Client: The target is an SCP2 domain-containing protein from Agaricomycetes: MSDIKVEGFKSSETLAALATVFEAYSEDQKKAQIKKTNGIFELRVKNAEGKEAIWTIDMKTTGSVYKGGAKSKPNVTILLSDDTFQQLADGKLDGQKAFMTGKLKTKGNMMFATKLDGVLKATKTKAKL

The starting antibody Fv is: VH: EVQLVQSGAEVKKPGESLKISCKGSGYDFENSITGWVRQMPGKGLEWMGDIVPLFDRITYSEKFKVQVTISADKSISTAYLQWSSLKASDTAMYYCARRPFNYPDDDGEYSIYWGQGTLVTVSS VL: DIVMTQTPLSLSVTPGQPASISCRSSQSVVDIWDVKELHWYLQKPGQSPQLLIYKGSNRASGVPDRFSGSGSGTDFTLKISRVEAEDVGVYYCSQLLQFPHTFGQGTKVEIK

A model of the two together, with the target as the first chain:
Amino acid sequence: MSDIKVEGFKSSETLAALATVFEAYSEDQKKAQIKKTNGIFELRVKNAEGKEAIWTIDMKTTGSVYKGGAKSKPNVTILLSDDTFQQLADGKLDGQKAFMTGKLKTKGNMMFATKLDGVLKATKTKAKL
Amino acid sequence: EVQLVQSGAEVKKPGESLKISCKGSGYDFENSITGWVRQMPGKGLEWMGDIVPLFDRITYSEKFKVQVTISADKSISTAYLQWSSLKASDTAMYYCARRPFNYPDDDGEYSIYWGQGTLVTVSS
Amino acid sequence: DIVMTQTPLSLSVTPGQPASISCRSSQSVVDIWDVKELHWYLQKPGQSPQLLIYKGSNRASGVPDRFSGSGSGTDFTLKISRVEAEDVGVYYCSQLLQFPHTFGQGTKVEIK
């Protein structure tokens, strides 16, 4: 959690917010989200300065977000820019269109890649205390 | 071992419909990109559109999007290019081509394979 | 649309001599990961196109090492160190960075 944010990446603030939302879930909510998504997303993000960072969204085992590569085999590895990540998170771009236009490059199961924008939208529903 | 086998040459009259095929083998058809390319007699190559069978999503060239329909049948690993009403100006060689999803650090094997082409002749 | 311009459009080469083909794009064909979405094809007489060079400089499987690709941004070159009779045909560059995908006009290579 505390090391999710990375200077120079707008996406890292969104990922930190996502992590907070997932931590606020009850055990039943977490299990439901894991059952719905059932996937591990490894994200390789490049910012405008050309720097890279890696995060993992684990919605298969732990229901968590962490900095670094996936600790178990990911369902998909996704390469995208910091800006593309934010467009997906903001609902301004869908995952299939991002893939077709080359803004989202993937290795692994493409069906999970197109779920990324839906997973990121959890940050739009602020967690209740 | 990768092959794209296209349907045979066609001789048609203006106004007739036509559907030509491209059957892929030796690769994961559903998780690949299949494109169609036109070559008019004595001319260069023109991209017509792409289909990703996994998503059933098609991207057309603006020039061709009202002239042709691109589709796929995943169950038989086959892509199609279809005209509802042919014109003499549709006389050309039509190729399909397969490319993998673009990921920089894959196993190092990247290739684009082409079908043998389908000659379509439209004349009265 | 990204316009791809090849020069020369025709090239007559003595066997064993080098050949060089230029491909210039109206805007960069390099993505944010420094992947060059610039590919070269050879269409031999009566045949379908075949991939020679992918992503700017990588030889496709089975392509002899006398073929090489170089360049970045908007300026790319295909070189044949020693032209052989089997190299006759039309060479095309192509960009796959954005839709619509586009090809150069082609360069016809002949043996004199």
């Amino acid at each position: 959690m505390s090391d999710i944010k990375v200077e120079g990446f707008k996406s890292s603030e969104t990922l930190a917010a996502l992590a907070t939302v997932f931590e606020a879930y009850s055990e039943d909510q977490k299990k439901a989200q894991i059952k719905k998504t059932n996937g591990i997303f490894e994200l390789r993000v490049k910012n405008a300065e050309g720097k890279e960072a890696i995060w993992t969204i684990d919605m298969k085992t732990t229901g968590s977000v962490y900095k670094g590569g996936a600790k178990s085999k990911p369902n998909v590895t996704i390469l995208l820019s910091d800006d593309t990540f934010q467009q997906l998170a903001d609902g301004k771009l869908d995952g299939q269109k991002a893939f077709m236009t080359g803004k989202l490059k993937t290795k692994g199961n493409m069906m999970f890649a197109t779920k990324l924008d839906g997973v990121l939208k959890a940050t739009k529903t602020k967690a209740k205390l | 071992e990768v092959q794209l086998v296209q349907s045979g040459a066609e001789v048609k009259k203006p106004g007739e419909s036509l559907k030509i095929s491209c059957k892929g083998s030796g690769y994961d058809f559903e998780n690949s990109i299949t494109g169609w390319v036109r070559q008019m007699p004595g001319k260069g190559l023109e991209w017509m559109g792409d289909i990703v069978p996994l998503f059933d999503r098609i991207t057309y060239s603006e020039k061709f999007k009202v002239q042709v329909t691109i589709s796929a049948d995943k169950s038989i690993s086959t892509a199609y290019l279809q005209w509802s009403s042919l014109k003499a100006s549709d006389t050309a060689m039509y190729y399909c081509a397969r490319r993998p999803f673009n990921y920089p650090d894959d196993d190092g094997e990247y290739s684009i394979y082409w079908g043998q082409g389908t000659l379509v002749t439209v004349s009265s | 649309d990204i316009v791809m311009t090849q020069t020369p459009l025709s090239l007559s080469v003595t066997p064993g001599q080098p050949a060089s083909i230029s491909c210039r794009s109206s805007q960069s064909v390099v993505d944010i990961w420094d992947v060059k979405e610039l590919h070269w094809y050879l269409q031999k007489p009566g045949q379908s196109p075949q991939l020679l060079i992918y992503k700017g400089s990588n030889r496709a499987s089975g392509v002899p090492d006398r073929f090489s690709g170089s360049g970045s941004g908007t300026d790319f070159t295909l070189k044949i160190s020693r032209v052989e009779a089997e190299d006759v045909g039309v060479y095309y560059c192509s960009q796959l960075l954005q839709f619509p995908h586009t090809f150069g006009q082609g360069t016809k290579v002949e043996i004199k």

Consultant: Every structure and outcome here is a computed prediction, and no binding has been measured.

Client: I number each chain sequentially, with H: for heavy, L: for light and no prefix for the target. H:N31 only grazes M110, and L:L97 grazes T101. Is binding better after H:N31R/L:L97K, or not?

Consultant: Not better; it's predicted to be about unchanged. Both new residues stay at the fringe, and the salt bridge from H:D105 to R44 disappears at no apparent cost. The start remains the running best.

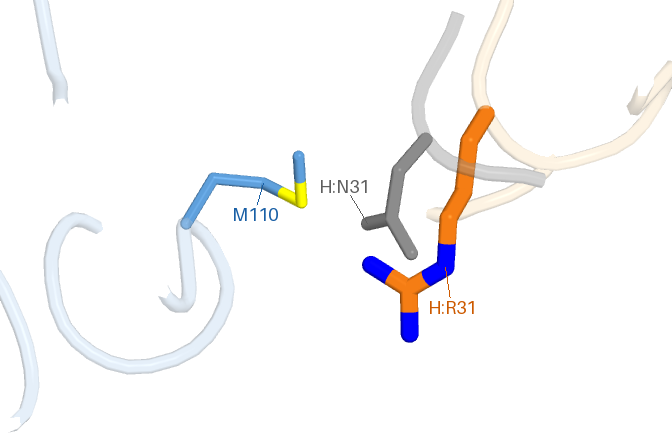
H:N31R beside M110, with the old side chain gray, the new one orange and target residues blue. Dashes in these pictures mark polar contacts in a single prediction; the description keeps to bonds found in a majority of the models.

Client: H:F55 lies against Q96, F99, M110, M111 and T114, and L:F99 against M100 and T101. Would H:F55Q/L:F99N hurt binding?

Consultant: Yes, it's predicted to hurt badly. No reliable bound arrangement emerges. Polar amides probably cover this largely hydrophobic patch poorly, though neither mutation can be blamed alone.

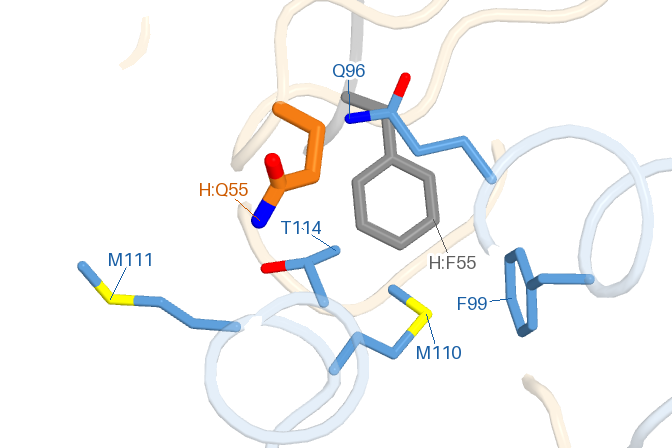
H:F55Q with Q96, F99, M110, M111 and T114.

Client: H:V52 touches M100, H:Y103 meets T77, L79, T106 and K107, and L:D34 pairs with K46. Where does H:V52S/H:Y103R/L:D34L stand relative to the running best?

Consultant: Behind it in predicted binding, with its placement uncertain. Removing an acid and adding arginine near target lysines may be unfavorable, as may losing valine's nonpolar contact.

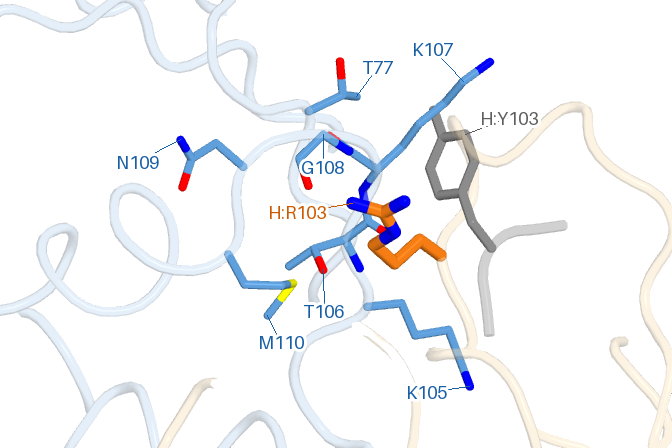
H:Y103R, overlaid on the earlier pose, near T77, K105, T106 and K107.

Client: L:W33 contacts R44, V45, K46, E52, L79, L80 and K105, while H:D106 has no steady partner. Suppose both change along with H:Y103. Would H:Y103W/H:D106W/L:W33Q be an upgrade?

Consultant: No, a large predicted downgrade, with no dependable contacts to read. Losing the broad ring of L:W33 is a plausible cause, but the added heavy-chain bulk could also matter.

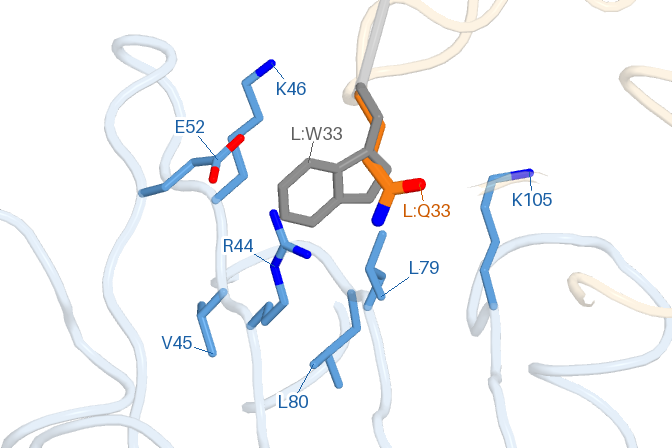
L:W33Q, overlaid on the earlier pose, near R44, K46, E52, L79 and K105.

Client: Take just the tyrosine lying across T77, L79, T106 and K107. Is binding better after H:Y103L?

Consultant: Not better; the prediction hardly moves. Leucine only brushes K105 and T106, while L:I32 gains packing against K46 and H:L54 loses M110. The tyrosine ring seems dispensable.

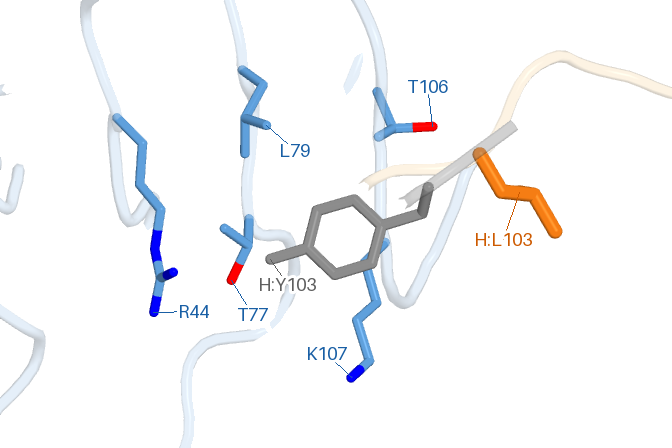
H:Y103L with T77, L79, T106 and K107.

Client: Would L:W33R alone hurt, given the tryptophan's spread over L79, L80 and their charged neighbors?

Consultant: Yes, modelled binding falls sharply, and the complex is poorly defined. Arginine likely sacrifices ring packing while bringing positive charge toward R44, K46 and K105.

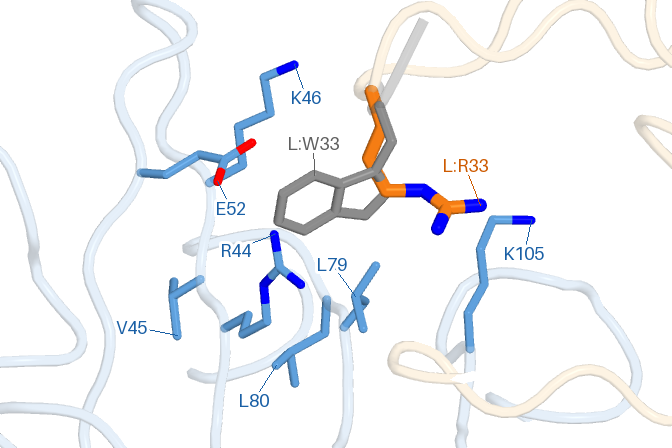
L:W33R, overlaid on the earlier pose, near R44, K46, L79, L80 and K105.

Client: H:I58 scarcely reaches M100. Where does the H:I58L mutant stand?

Consultant: Level with the running best, as modelled. Leucine is just as marginal at M100, which probably explains the tie.

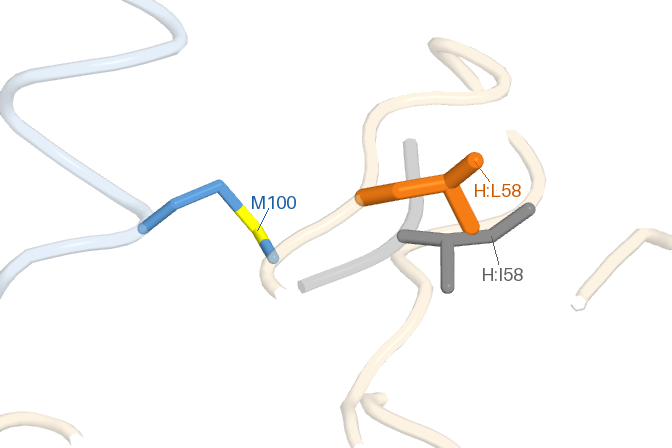
H:I58L beside M100.

Client: H:N31 skims M110, and H:D105 forms a salt bridge with R44. Would H:N31L/H:D105S be an upgrade?

Consultant: No, a predicted downgrade, without a trustworthy pose. The contacts don't explain it well, since the first mutant loses that same bridge harmlessly.

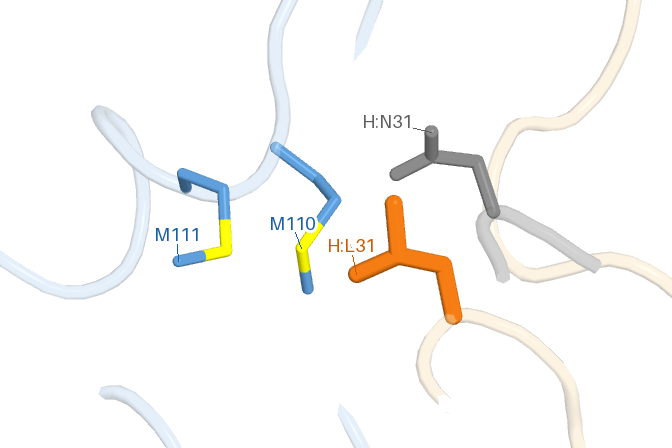
H:N31L near M110 and M111.

Client: Back to H:F55, on the patch around F99 and M110, and H:I58, at the edge of M100. Is binding better after H:F55W/H:I58S, or not?

Consultant: Better, yes, by a large predicted margin, and this becomes the running best. H:W55 covers Q96, F99, M110 and T114, though no longer M111, and H:S58 stays peripheral. H:T59 gains M100, while L:W33 loses K46. The larger ring may fill the helical patch better, or serine may let the loop settle; their shares can't be separated.

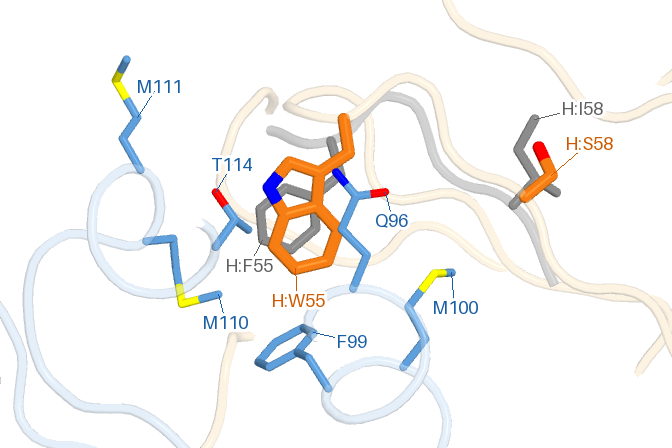
H:F55W/H:I58S with Q96, F99, M100, M110, M111 and T114.

Client: In that design, H:F101 rests on F99 and M110. H:Y103 hydrogen-bonds to R44 and touches T77, L79 and K105 through K107. Would H:F101Y/H:Y103Q hurt?

Consultant: No, no real effect is expected. H:Y101 keeps both partners, H:Q103 merely skirts K105 and T106, and H:P104 loses K105. Again the ring at H:103 looks optional. The running best stays.

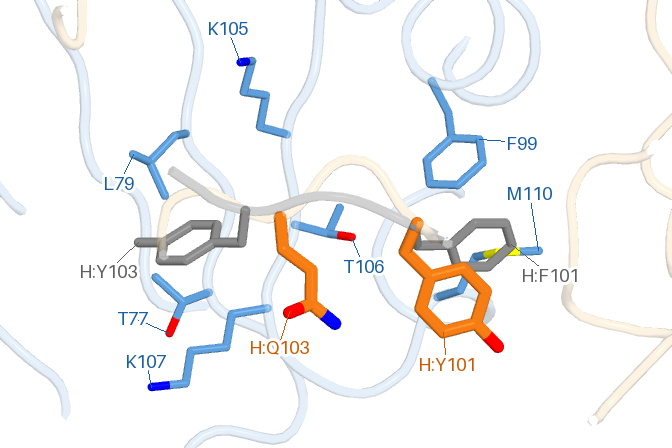
H:F101Y/H:Y103Q with L79, F99, K105, T106 and M110.

Client: H:R57 has a salt bridge to D94, a hydrogen bond to Q96 and contact with M100. L:W33 now meets L79, L80, L104 and K105. With H:Y103 changed too, where does H:R57T/H:Y103S/L:W33M stand?

Consultant: Behind the running best in predicted binding. Threonine keeps Q96 and M100 but loses D94, serine hardly reaches T106 and K107, and methionine retains only L79. H:P104 and L:I32 also shed packing. Given the earlier tolerance at H:103, I suspect the lost bridge or the lost light-chain ring.

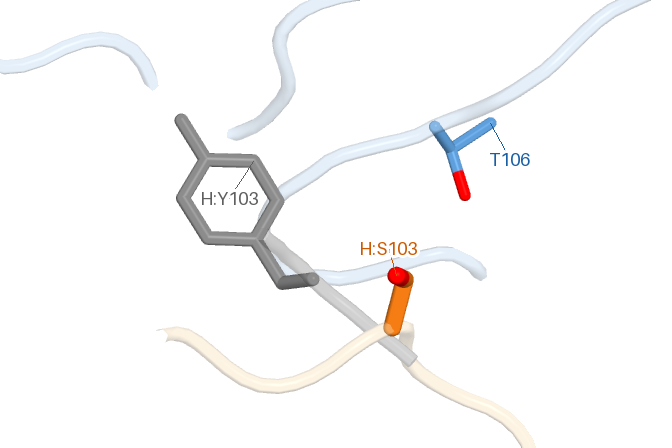
H:Y103S near T106, with the old binder overlaid on the new pose.

Client: L:E37 forms a salt bridge with K105. Suppose someone swaps in L:E37Q. Is that an upgrade?

Consultant: No, more of a wash in the prediction. Glutamine gives up the bridge and only grazes K105. Surface ion pairs often add little because water competes for them, which may apply here.

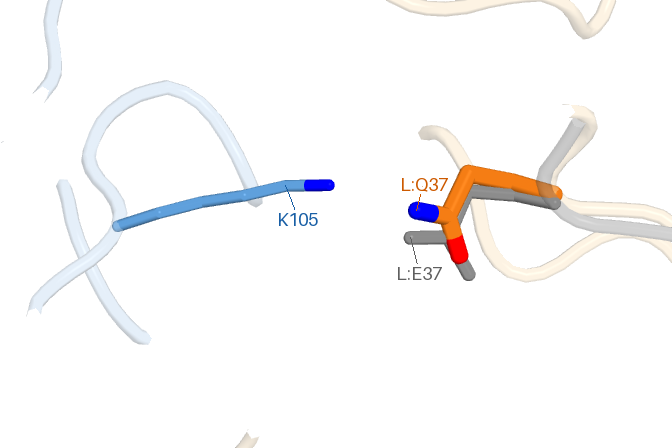
L:E37Q beside K105.

Client: L:I32 sits against K46 and S81, and its backbone hydrogen-bonds to K46. Is binding better after L:I32E?

Consultant: No, it's predicted to be worse. Glutamate keeps both K46 interactions, and L:W33 regains K46, but the S81 contact goes. Nonpolar packing seems to matter more here than a charge complementary to the lysine.

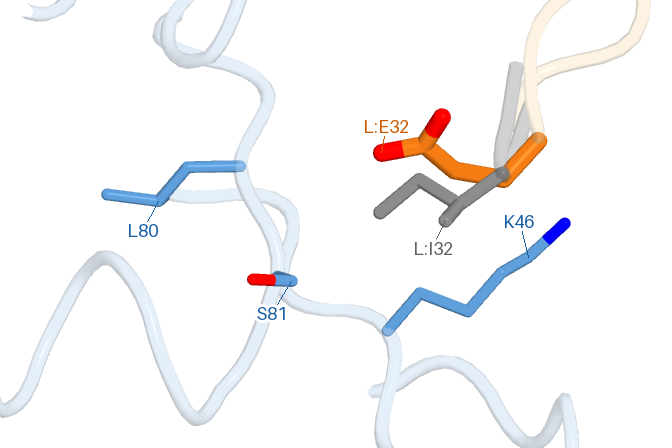
L:I32E with K46, L80 and S81.

Client: H:E30 has no lasting contact, H:F101 touches F99 and M110, and L:W33 covers L79, L80, L104 and K105. Would H:E30A/H:F101A/L:W33F hurt?

Consultant: No, it's actually predicted to help, and all three carry into the running best. H:A30 stays unengaged, H:A101 keeps M110, and L:F33 meets K46, E52, L79 and L80. H:N31 gains M110, and H:N102 gains hydrogen bonds to T106 and the G108 backbone, although H:Y103 and H:P104 lose some contacts. Alanine may give that loop room while phenylalanine preserves an aromatic face, but no single mutation can take the credit.

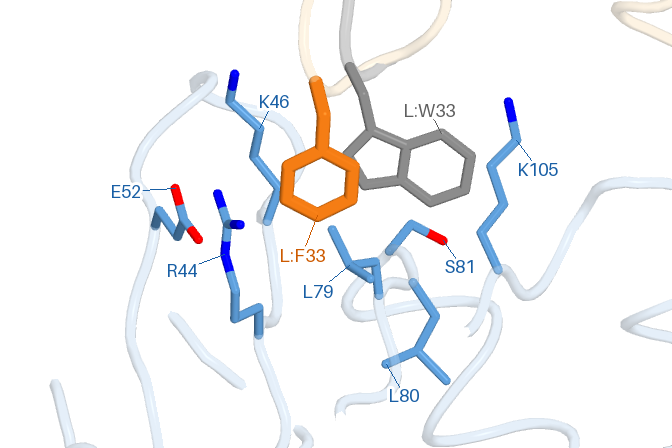
L:W33F with R44, K46, E52, L79, L80 and K105.

Client: L:F99 now leans on T101. Where does L:F99V stand?

Consultant: Ahead in predicted binding, so it becomes the running best. Valine still touches T101. A smaller hydrophobic group may fit more easily, but the contacts don't explain the gain.

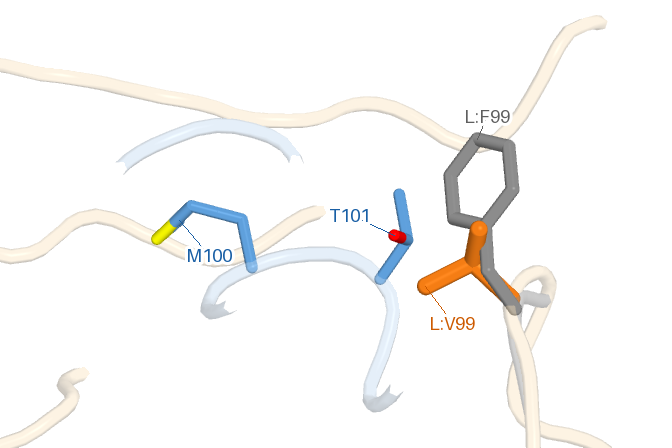
L:F99V near M100 and T101.

Client: Here H:R57 engages D94, Q96 and K97, H:Y103 meets L79 and K105 through K107, and L:I32 touches K46 and S81. Would H:R57F/H:Y103E/L:I32H be an upgrade?

Consultant: No, a predicted downgrade. H:F57 lies against Q96, K97 and M100 but lacks the D94 bridge and Q96 hydrogen bond. H:E103 loses L79, and L:H32 loses packing against K46, though both keep their backbone hydrogen bonds. H:L54 and H:N102 gain packing, while L:K55 comes near the like-charged K105. Lost polar bonds and repulsion may outweigh the added contacts.

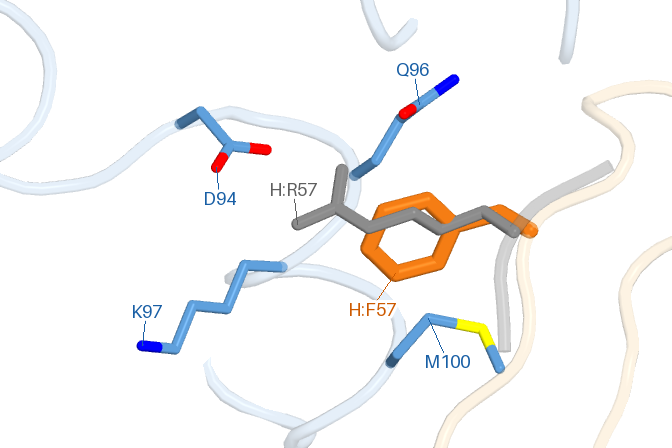
H:R57F with D94, Q96, K97 and M100.

Client: Which design is best overall?

Consultant: The one carrying H:E30A/H:F55W/H:I58S/H:F101A/L:W33F/L:F99V. It has a confidently modelled interface and is predicted to bind far better than the start: VH: EVQLVQSGAEVKKPGESLKISCKGSGYDFANSITGWVRQMPGKGLEWMGDIVPLWDRSTYSEKFKVQVTISADKSISTAYLQWSSLKASDTAMYYCARRPANYPDDDGEYSIYWGQGTLVTVSS VL: DIVMTQTPLSLSVTPGQPASISCRSSQSVVDIFDVKELHWYLQKPGQSPQLLIYKGSNRASGVPDRFSGSGSGTDFTLKISRVEAEDVGVYYCSQLLQVPHTFGQGTKVEIK

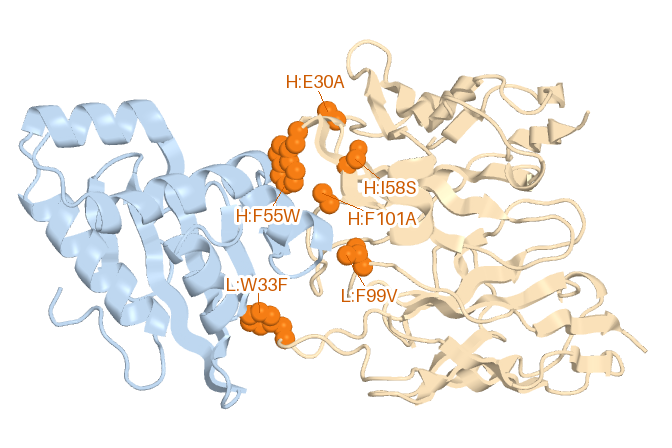
The final complex, with the target pale blue, the binder pale orange and side chains that differ from the start as orange spheres.

Client: So what does this target want from a binder?

Consultant: The predictions favor two aromatic anchors: tryptophan at H:55 on the helical patch around F99 and M110, and phenylalanine or tryptophan at L:33 over the strand bearing L79 and L80. Around them, they favor aliphatic side chains at L:32 and L:99. Mutants with several changes also point, less firmly, to arginine at H:57 for D94, and to a small H:101 beside the hydrogen-bonding H:N102.

The H:Y103 ring and the L:E37 salt bridge appear optional. The predictions argue against arginine at L:33, glutamate at L:32, and making H:55 and L:99 polar together. Despite the site's many lysines, preserving nonpolar packing looks more useful than adding acids.